# Designing a nanobody against MreB

The target is MreB, a rod shape-determining protein from Gammaproteobacteria; the sequence used may cover just one domain.

Target sequence: MFNQHVLYVTINKDHITIDNFDANKQEVITGAFSNARLAIAHFQTCEAQLKEAISRVQSKSLLQSLTLVMHQQVLNDGGLCEIEERILLELGLGAGASKVFIWQGEPLTSELIKQKIYEKGQS

Starting nanobody: EVQLVESGGGLVQPGGSLRLSCTASGMVRNIKLMGWYRQAPGNQRELAATILDYLIPFYADSVKGRFTISRDKNTVYLQMNSLKPEDTAVYYCHLLLRITRYEFEAYWGQGTQVTVSS

In silico complex, binder last:
Amino acid sequence: MFNQHVLYVTINKDHITIDNFDANKQEVITGAFSNARLAIAHFQTCEAQLKEAISRVQSKSLLQSLTLVMHQQVLNDGGLCEIEERILLELGLGAGASKVFIWQGEPLTSELIKQKIYEKGQS
Amino acid sequence: EVQLVESGGGLVQPGGSLRLSCTASGMVRNIKLMGWYRQAPGNQRELAATILDYLIPFYADSVKGRFTISRDKNTVYLQMNSLKPEDTAVYYCHLLLRITRYEFEAYWGQGTQVTVSS
């Protein structure tokens, strides 16, 4: 009945991608929001850019709740710490998500998103 | 069904104080975060303060030292002191529930107006 509207968000140094695989659309954010220690060092700047990028990639014609799958791909040796996890959750909330998943591991493909592999949390 | 009921907003002079409260009711389990975002006219909603399930607060730089967040079970409070005109905004309670180790679900209140003006 209701289709989930899932966007896949990858976070790299000063570089974020947002994929809408269902619509075959992608947005890219670049900016000075990372530093040597943190993938997200400038929260408000990153949040504002992410919200705008989501508005450009999101499927506007569907009555669906927004789900974000957050995948930090850098500065993650040993897994994400509690502060990094918190920052990803706050970014997702601020960007308008009603549901947020934290994903760690290999990049997710369109097929893996359809299979909801992100519910497992890691590869 | 989860409901957030906010109270405590209003009109106050610069330098004054207000205390916001928000209570989560319904199917509320495994609270990860509770807190407050705010939205001034013409602006995007922005974080003001949050508090983790371990009672660790996090504040936006613009409110540090003036606002204090606290939580008692399913109720979160925001004590706002030394209020400035730039604090004028609709303040939204938010709640983040942990559904699984990696899945989180967000809820928002309807908002309460805070106006700082002479």

The site includes a helical stretch from target Glu82 to Gly94, a neighbouring loop and strand from Ala97 to Ile102, and residues around Glu47 and Lys120. Numbering is sequential along each chain, rather than by an antibody scheme.

All structures, and the binding outcomes drawn from them, are computed rather than measured. Each mutant is made from and compared with the reference, the best design so far.

## 1. L52V

If L52V is made in CDR2, is the predicted binder stronger or weaker?

Result: Weaker. Binder Leu52 rests against target Arg86, whereas the valine mutant has no reliable pose. The shorter, branched side chain may reach the arginine less well.

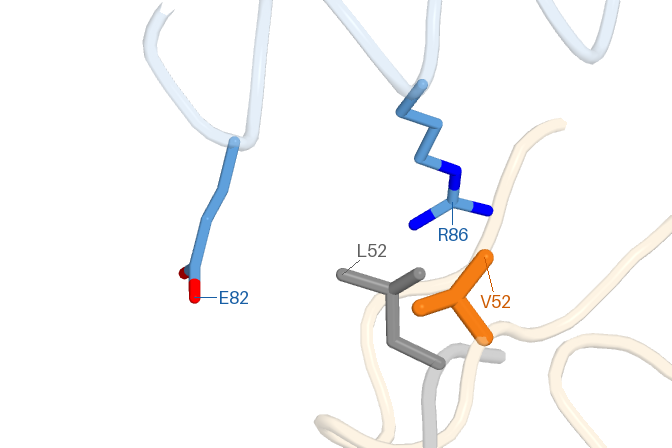
L52V near target Glu82 and Arg86, with the old side chain gray, the new one orange and target residues blue. The close-ups each come from a single predicted structure, whose polar contacts are dashed; the text follows the consensus of the predictions, so the two can differ.

## 2. E103F

If we swap in E103F in CDR3, does the modelled hold on the target change?

Result: Yes, it loosens. Binder Glu103 lies against target Lys99 and Phe101 and forms a salt bridge with the lysine. Phenylalanine cannot supply that charge pairing, which may be why the mutant finds no convincing placement.

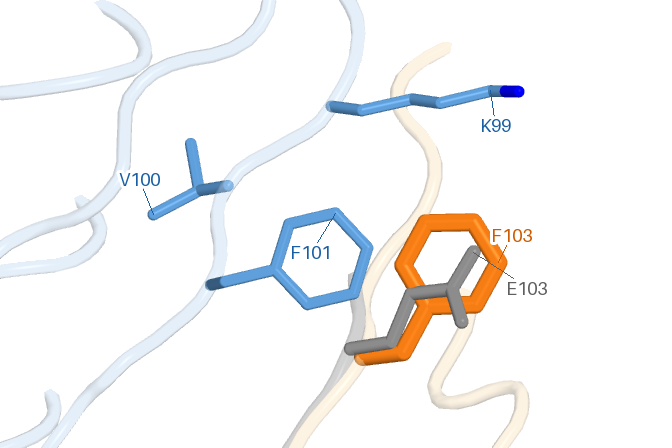
E103F beside target Lys99, Val100 and Phe101.

## 3. L33W

Before ordering L33W, a CDR1 mutant, should I expect better or worse binding?

Result: Worse; predicted binding drops. Binder Leu33 only grazes target Arg86 and Glu90. With tryptophan the complex becomes uncertain, perhaps because the large ring does not fit against the helix.

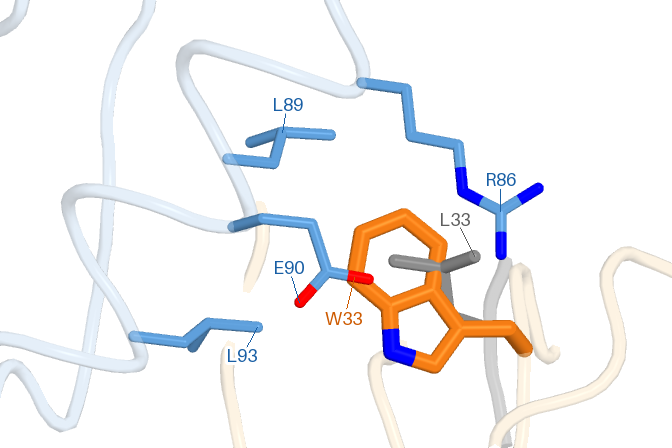
L33W with target Arg86, Leu89, Glu90 and Leu93.

## 4. F58W

So if I introduce F58W in CDR2, does predicted binding go down?

Result: Yes, it drops. Binder Phe58 makes only glancing contact with target Arg86, and enlarging the ring leaves no dependable binding pose. Extra bulk may be hard to accommodate here.

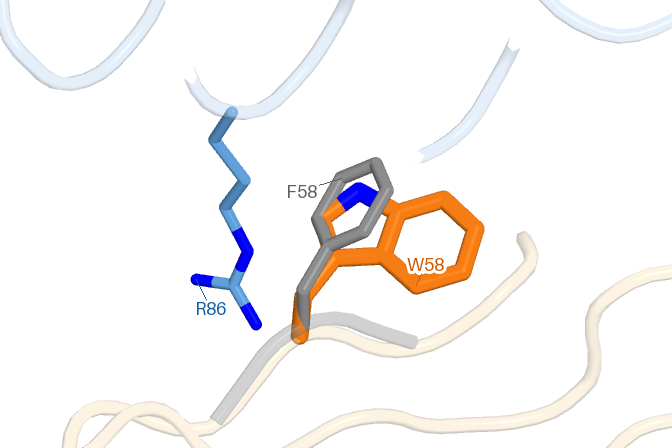
F58W near target Arg86, with the mutant overlaid on the reference pose.

## 5. R98L and R101T

With R98L and R101T together in CDR3, would you expect a stronger or weaker binder?

Result: Weaker, in the prediction. Both binder arginines brush target Glu85, and the double mutant cannot be placed with confidence. Removing two positive charges near a glutamate plausibly costs attraction, but neither mutation can be blamed individually.

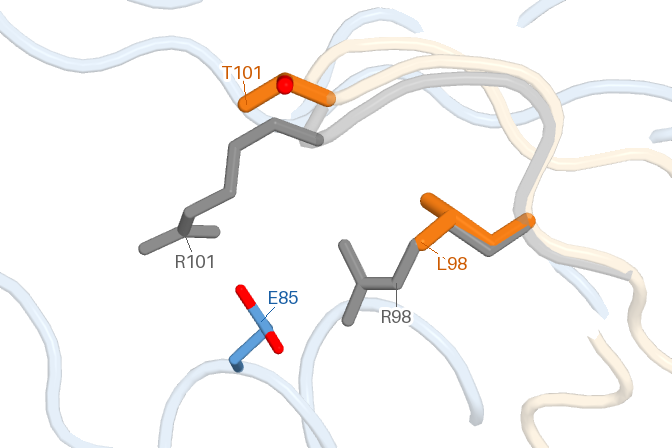
R98L and R101T near target Glu85, superimposed on the reference pose.

## 6. E103D

Does swapping in E103D change how the binder is predicted to hold on?

Result: Yes, it loses hold. Aspartate keeps the negative charge that binder Glu103 offers target Lys99, yet the pose is unreliable. Together with E103F, this suggests that the position needs both the charge and the reach of glutamate.

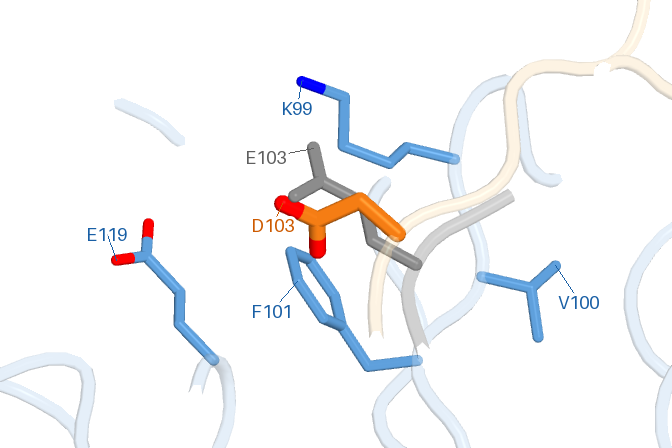
E103D, laid onto the reference pose, with target Lys99, Val100, Phe101 and Glu119.

## 7. L33N

I'm weighing L33N. Is it predicted to bind better or worse than the reference?

Result: Worse. Polar asparagine replaces the leucine that skims target Arg86 and Glu90, and no clear binding arrangement emerges. Since tryptophan also fares worse, a medium-sized nonpolar side chain seems to suit this spot, possibly by supporting the binder's own loop.

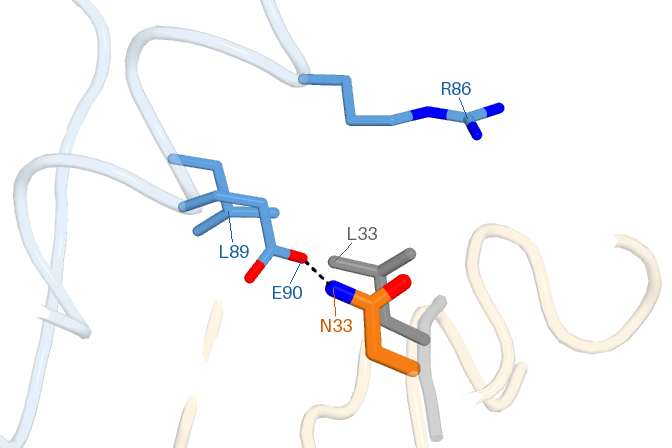
L33N beside target Arg86, Leu89 and Glu90.

## 8. F58L

If I introduce F58L, does computed binding fall?

Result: No, it rises. Where binder Phe58 just brushes target Arg86, Leu58 packs against target Glu90. Elsewhere, binder Leu33 settles against Arg86 and binder Tyr37 gains a hydrogen bond to target Glu47, while binder Leu96 loses contact with target Leu93.

Given the tryptophan result, a smaller, more flexible side chain probably lets this face sit more comfortably on the helix. The F58L mutant becomes the reference.

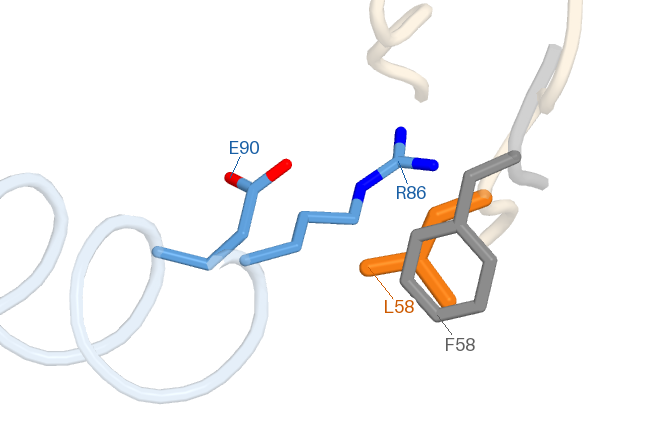
F58L with target Arg86 and Glu90.

## 9. L52Q and I56N

If L52Q and I56N are both made in CDR2, is the modelled binder stronger or weaker?

Result: Much weaker. In the reference, binder Leu52 leans on target Arg86, and the backbone of binder Ile56 hydrogen-bonds to it. With two neutral amides in their place, no trustworthy pose remains. They may disturb the loop around the arginine, though their separate effects are unknown.

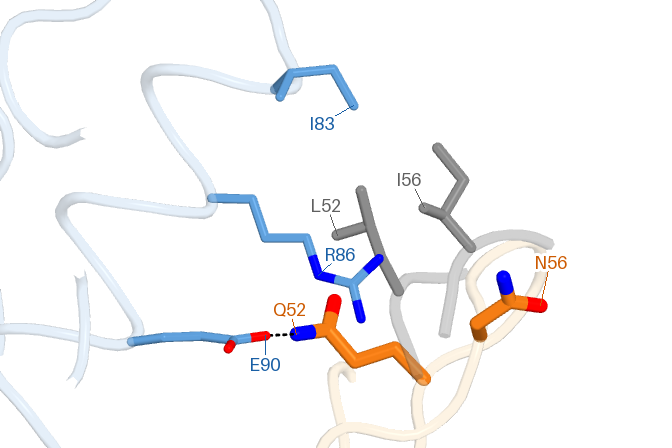
L52Q and I56N near target Ile83, Arg86 and Glu90.

## 10. R29K and R101K

If we swap in R29K in CDR1 and R101K in CDR3, does the predicted grip differ?

Result: Yes, it holds on better. Neither binder arginine has a steady target contact in the reference. Lys29 has none either, Lys101 only grazes target Glu85, and the hydrogen bond from binder Tyr37 to target Glu47 disappears.

Both mutations preserve positive charge, but the contacts do not explain the gain, and neither can take sole credit. Both are carried into the new reference.

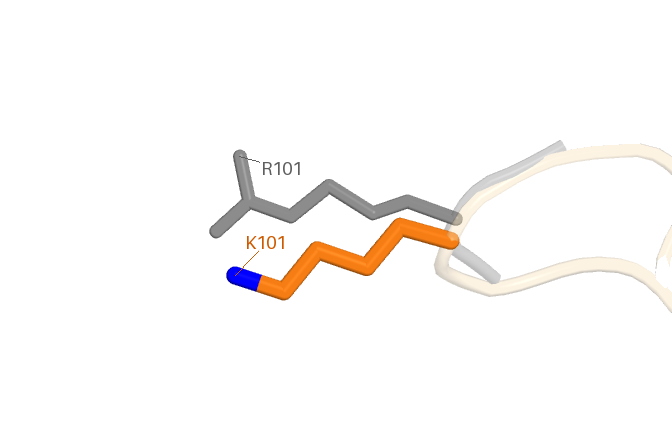
Close-up of R101K, with no target residue near enough to be drawn.

## 11. L52D

Suppose I'm considering ordering L52D. Is its predicted binding better or worse than the reference's?

Result: Far better. Binder Asp52 keeps the packing that leucine makes against target Arg86 and adds a salt bridge to it. Charge pairing is the likely reason, since neither valine nor glutamine, the other replacements tried here, can provide it. L52D joins the reference.

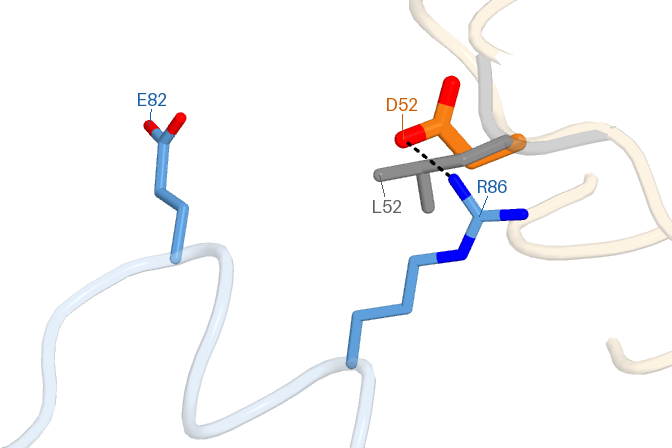
L52D beside target Glu82 and Arg86.

## 12. I56A

So does introducing I56A lower predicted binding?

Result: No, it holds steady. Binder residue 56 hydrogen-bonds to target Arg86 through its backbone, and alanine does this just as isoleucine does. The larger side chain appears dispensable, though that does not establish whether asparagine is tolerated. The reference keeps Ile56.

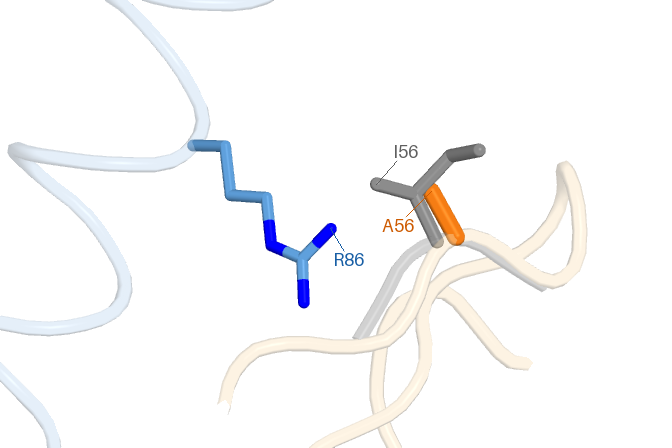
I56A next to target Arg86.

## 13. K29Y

If K29Y is made, would you call the computed binder stronger or weaker?

Result: Neither; it is comparable to before. Neither lysine nor tyrosine at binder position 29 makes a lasting target contact, which probably explains why exchanging a charge for a ring matters so little. Lys29 stays.

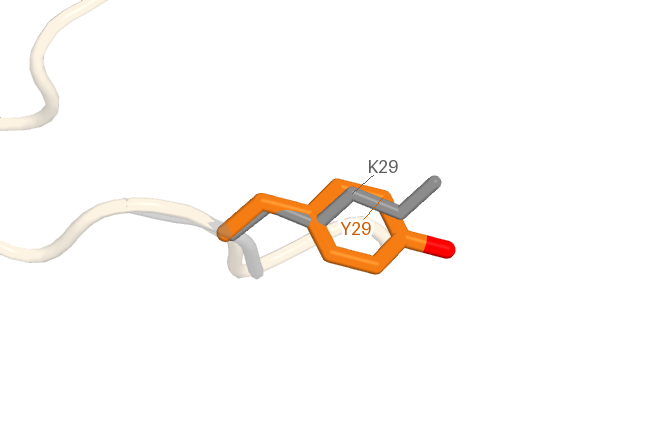
Close-up of K29Y, where no target residue lies close enough to show.

## 14. A106Q

With A106Q swapped into CDR3, is the binder expected to hold on any differently?

Result: Yes, its predicted hold is far weaker. Binder Ala106 sits against target Ser98, and their backbones share a hydrogen bond. Gln106 keeps both contacts, adds packing with target Leu93 and Ala97, and hydrogen-bonds to the Ala97 backbone.

However, binder Tyr37 loses its hydrogen bond to the target Gly94 backbone, and binder Trp108 leaves Leu93 as binder Leu96 moves onto it. The longer side chain may wedge into a tight space and displace the framework, outweighing its new contacts. Ala106 stays.

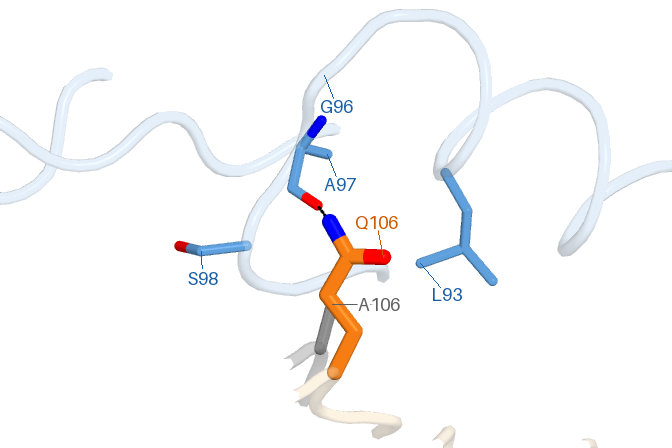
A106Q among target Leu93, Gly96, Ala97 and Ser98.

## 15. E105Q

I'm deciding on E105Q in CDR3. Is it predicted to bind better or worse than the reference?

Result: Neither, it's about the same. Binder Glu105 packs against target Lys99, while Gln105 hydrogen-bonds to that lysine and to the target Ser98 backbone. These bonds may offset the lost charge.

Binder Leu96 again takes over from Trp108 at target Leu93, so that exchange alone is unlikely to explain the A106Q result. The reference keeps Glu105.

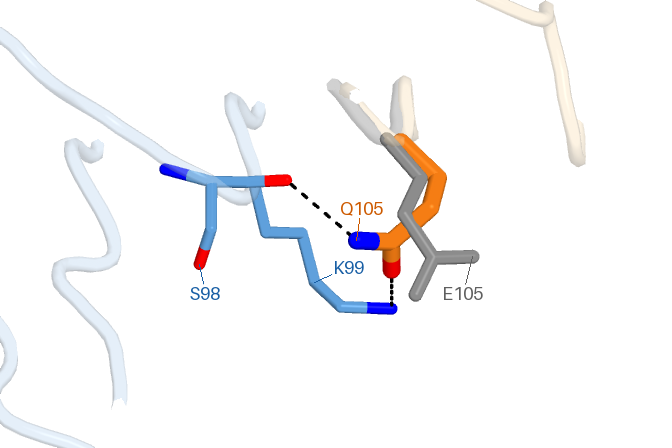
E105Q beside target Ser98 and Lys99.

## What does this target want from a binder?

The best design overall carries R29K, L52D, F58L and R101K. It has a confidently modelled interface and is predicted to bind far better than the starting nanobody.

Final sequence: EVQLVESGGGLVQPGGSLRLSCTASGMVKNIKLMGWYRQAPGNQRELAATIDDYLIPLYADSVKGRFTISRDKNTVYLQMNSLKPEDTAVYYCHLLLRITKYEFEAYWGQGTQVTVSS

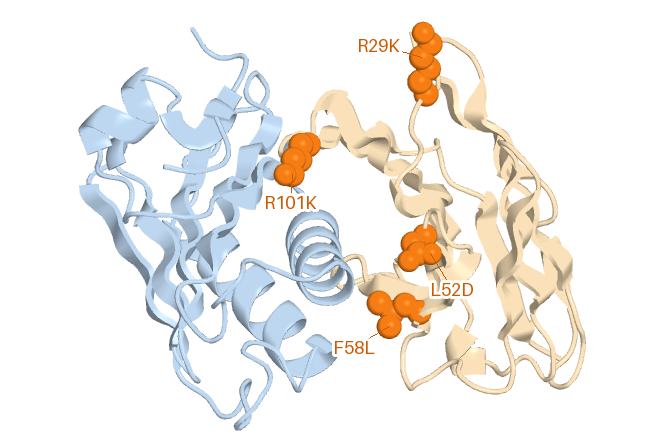
The whole final complex, with the target pale blue, the binder pale orange and side chains that differ from the start as orange spheres.

Along the target helix, the predictions favor complementary charges and moderately sized side chains. Target Arg86 is a hub, forming a salt bridge with binder Asp52 and hydrogen bonds with Thr50 and the backbone of residue 56. Binder Lys32 and Arg98 pair with target Glu85, and leucines at binder positions 33 and 58 pack against target Glu90. Binder Tyr37, Leu96, Phe104 and Trp108 cover the nonpolar patch at target Leu89 and Leu93, although these four are never mutated.

Along the target strand and adjoining loop, binder Tyr102, Phe104 and Ala106 make backbone hydrogen bonds with target Ile102, Val100 and Ser98, respectively. Here the predictions favor glutamate at binder position 103 to reach target Lys99, and a small side chain at 106. Binder positions 29, 56 and 105 tolerate tyrosine, alanine and glutamine, respectively.

The changes to avoid, by these predictions, are tryptophan at binder position 33 or 58, asparagine at 33, valine at 52, phenylalanine or aspartate at 103, and glutamine at 106, along with the pairs R98L with R101T and L52Q with I56N. Extra contacts seem to help only when the rest of the interface can stay seated.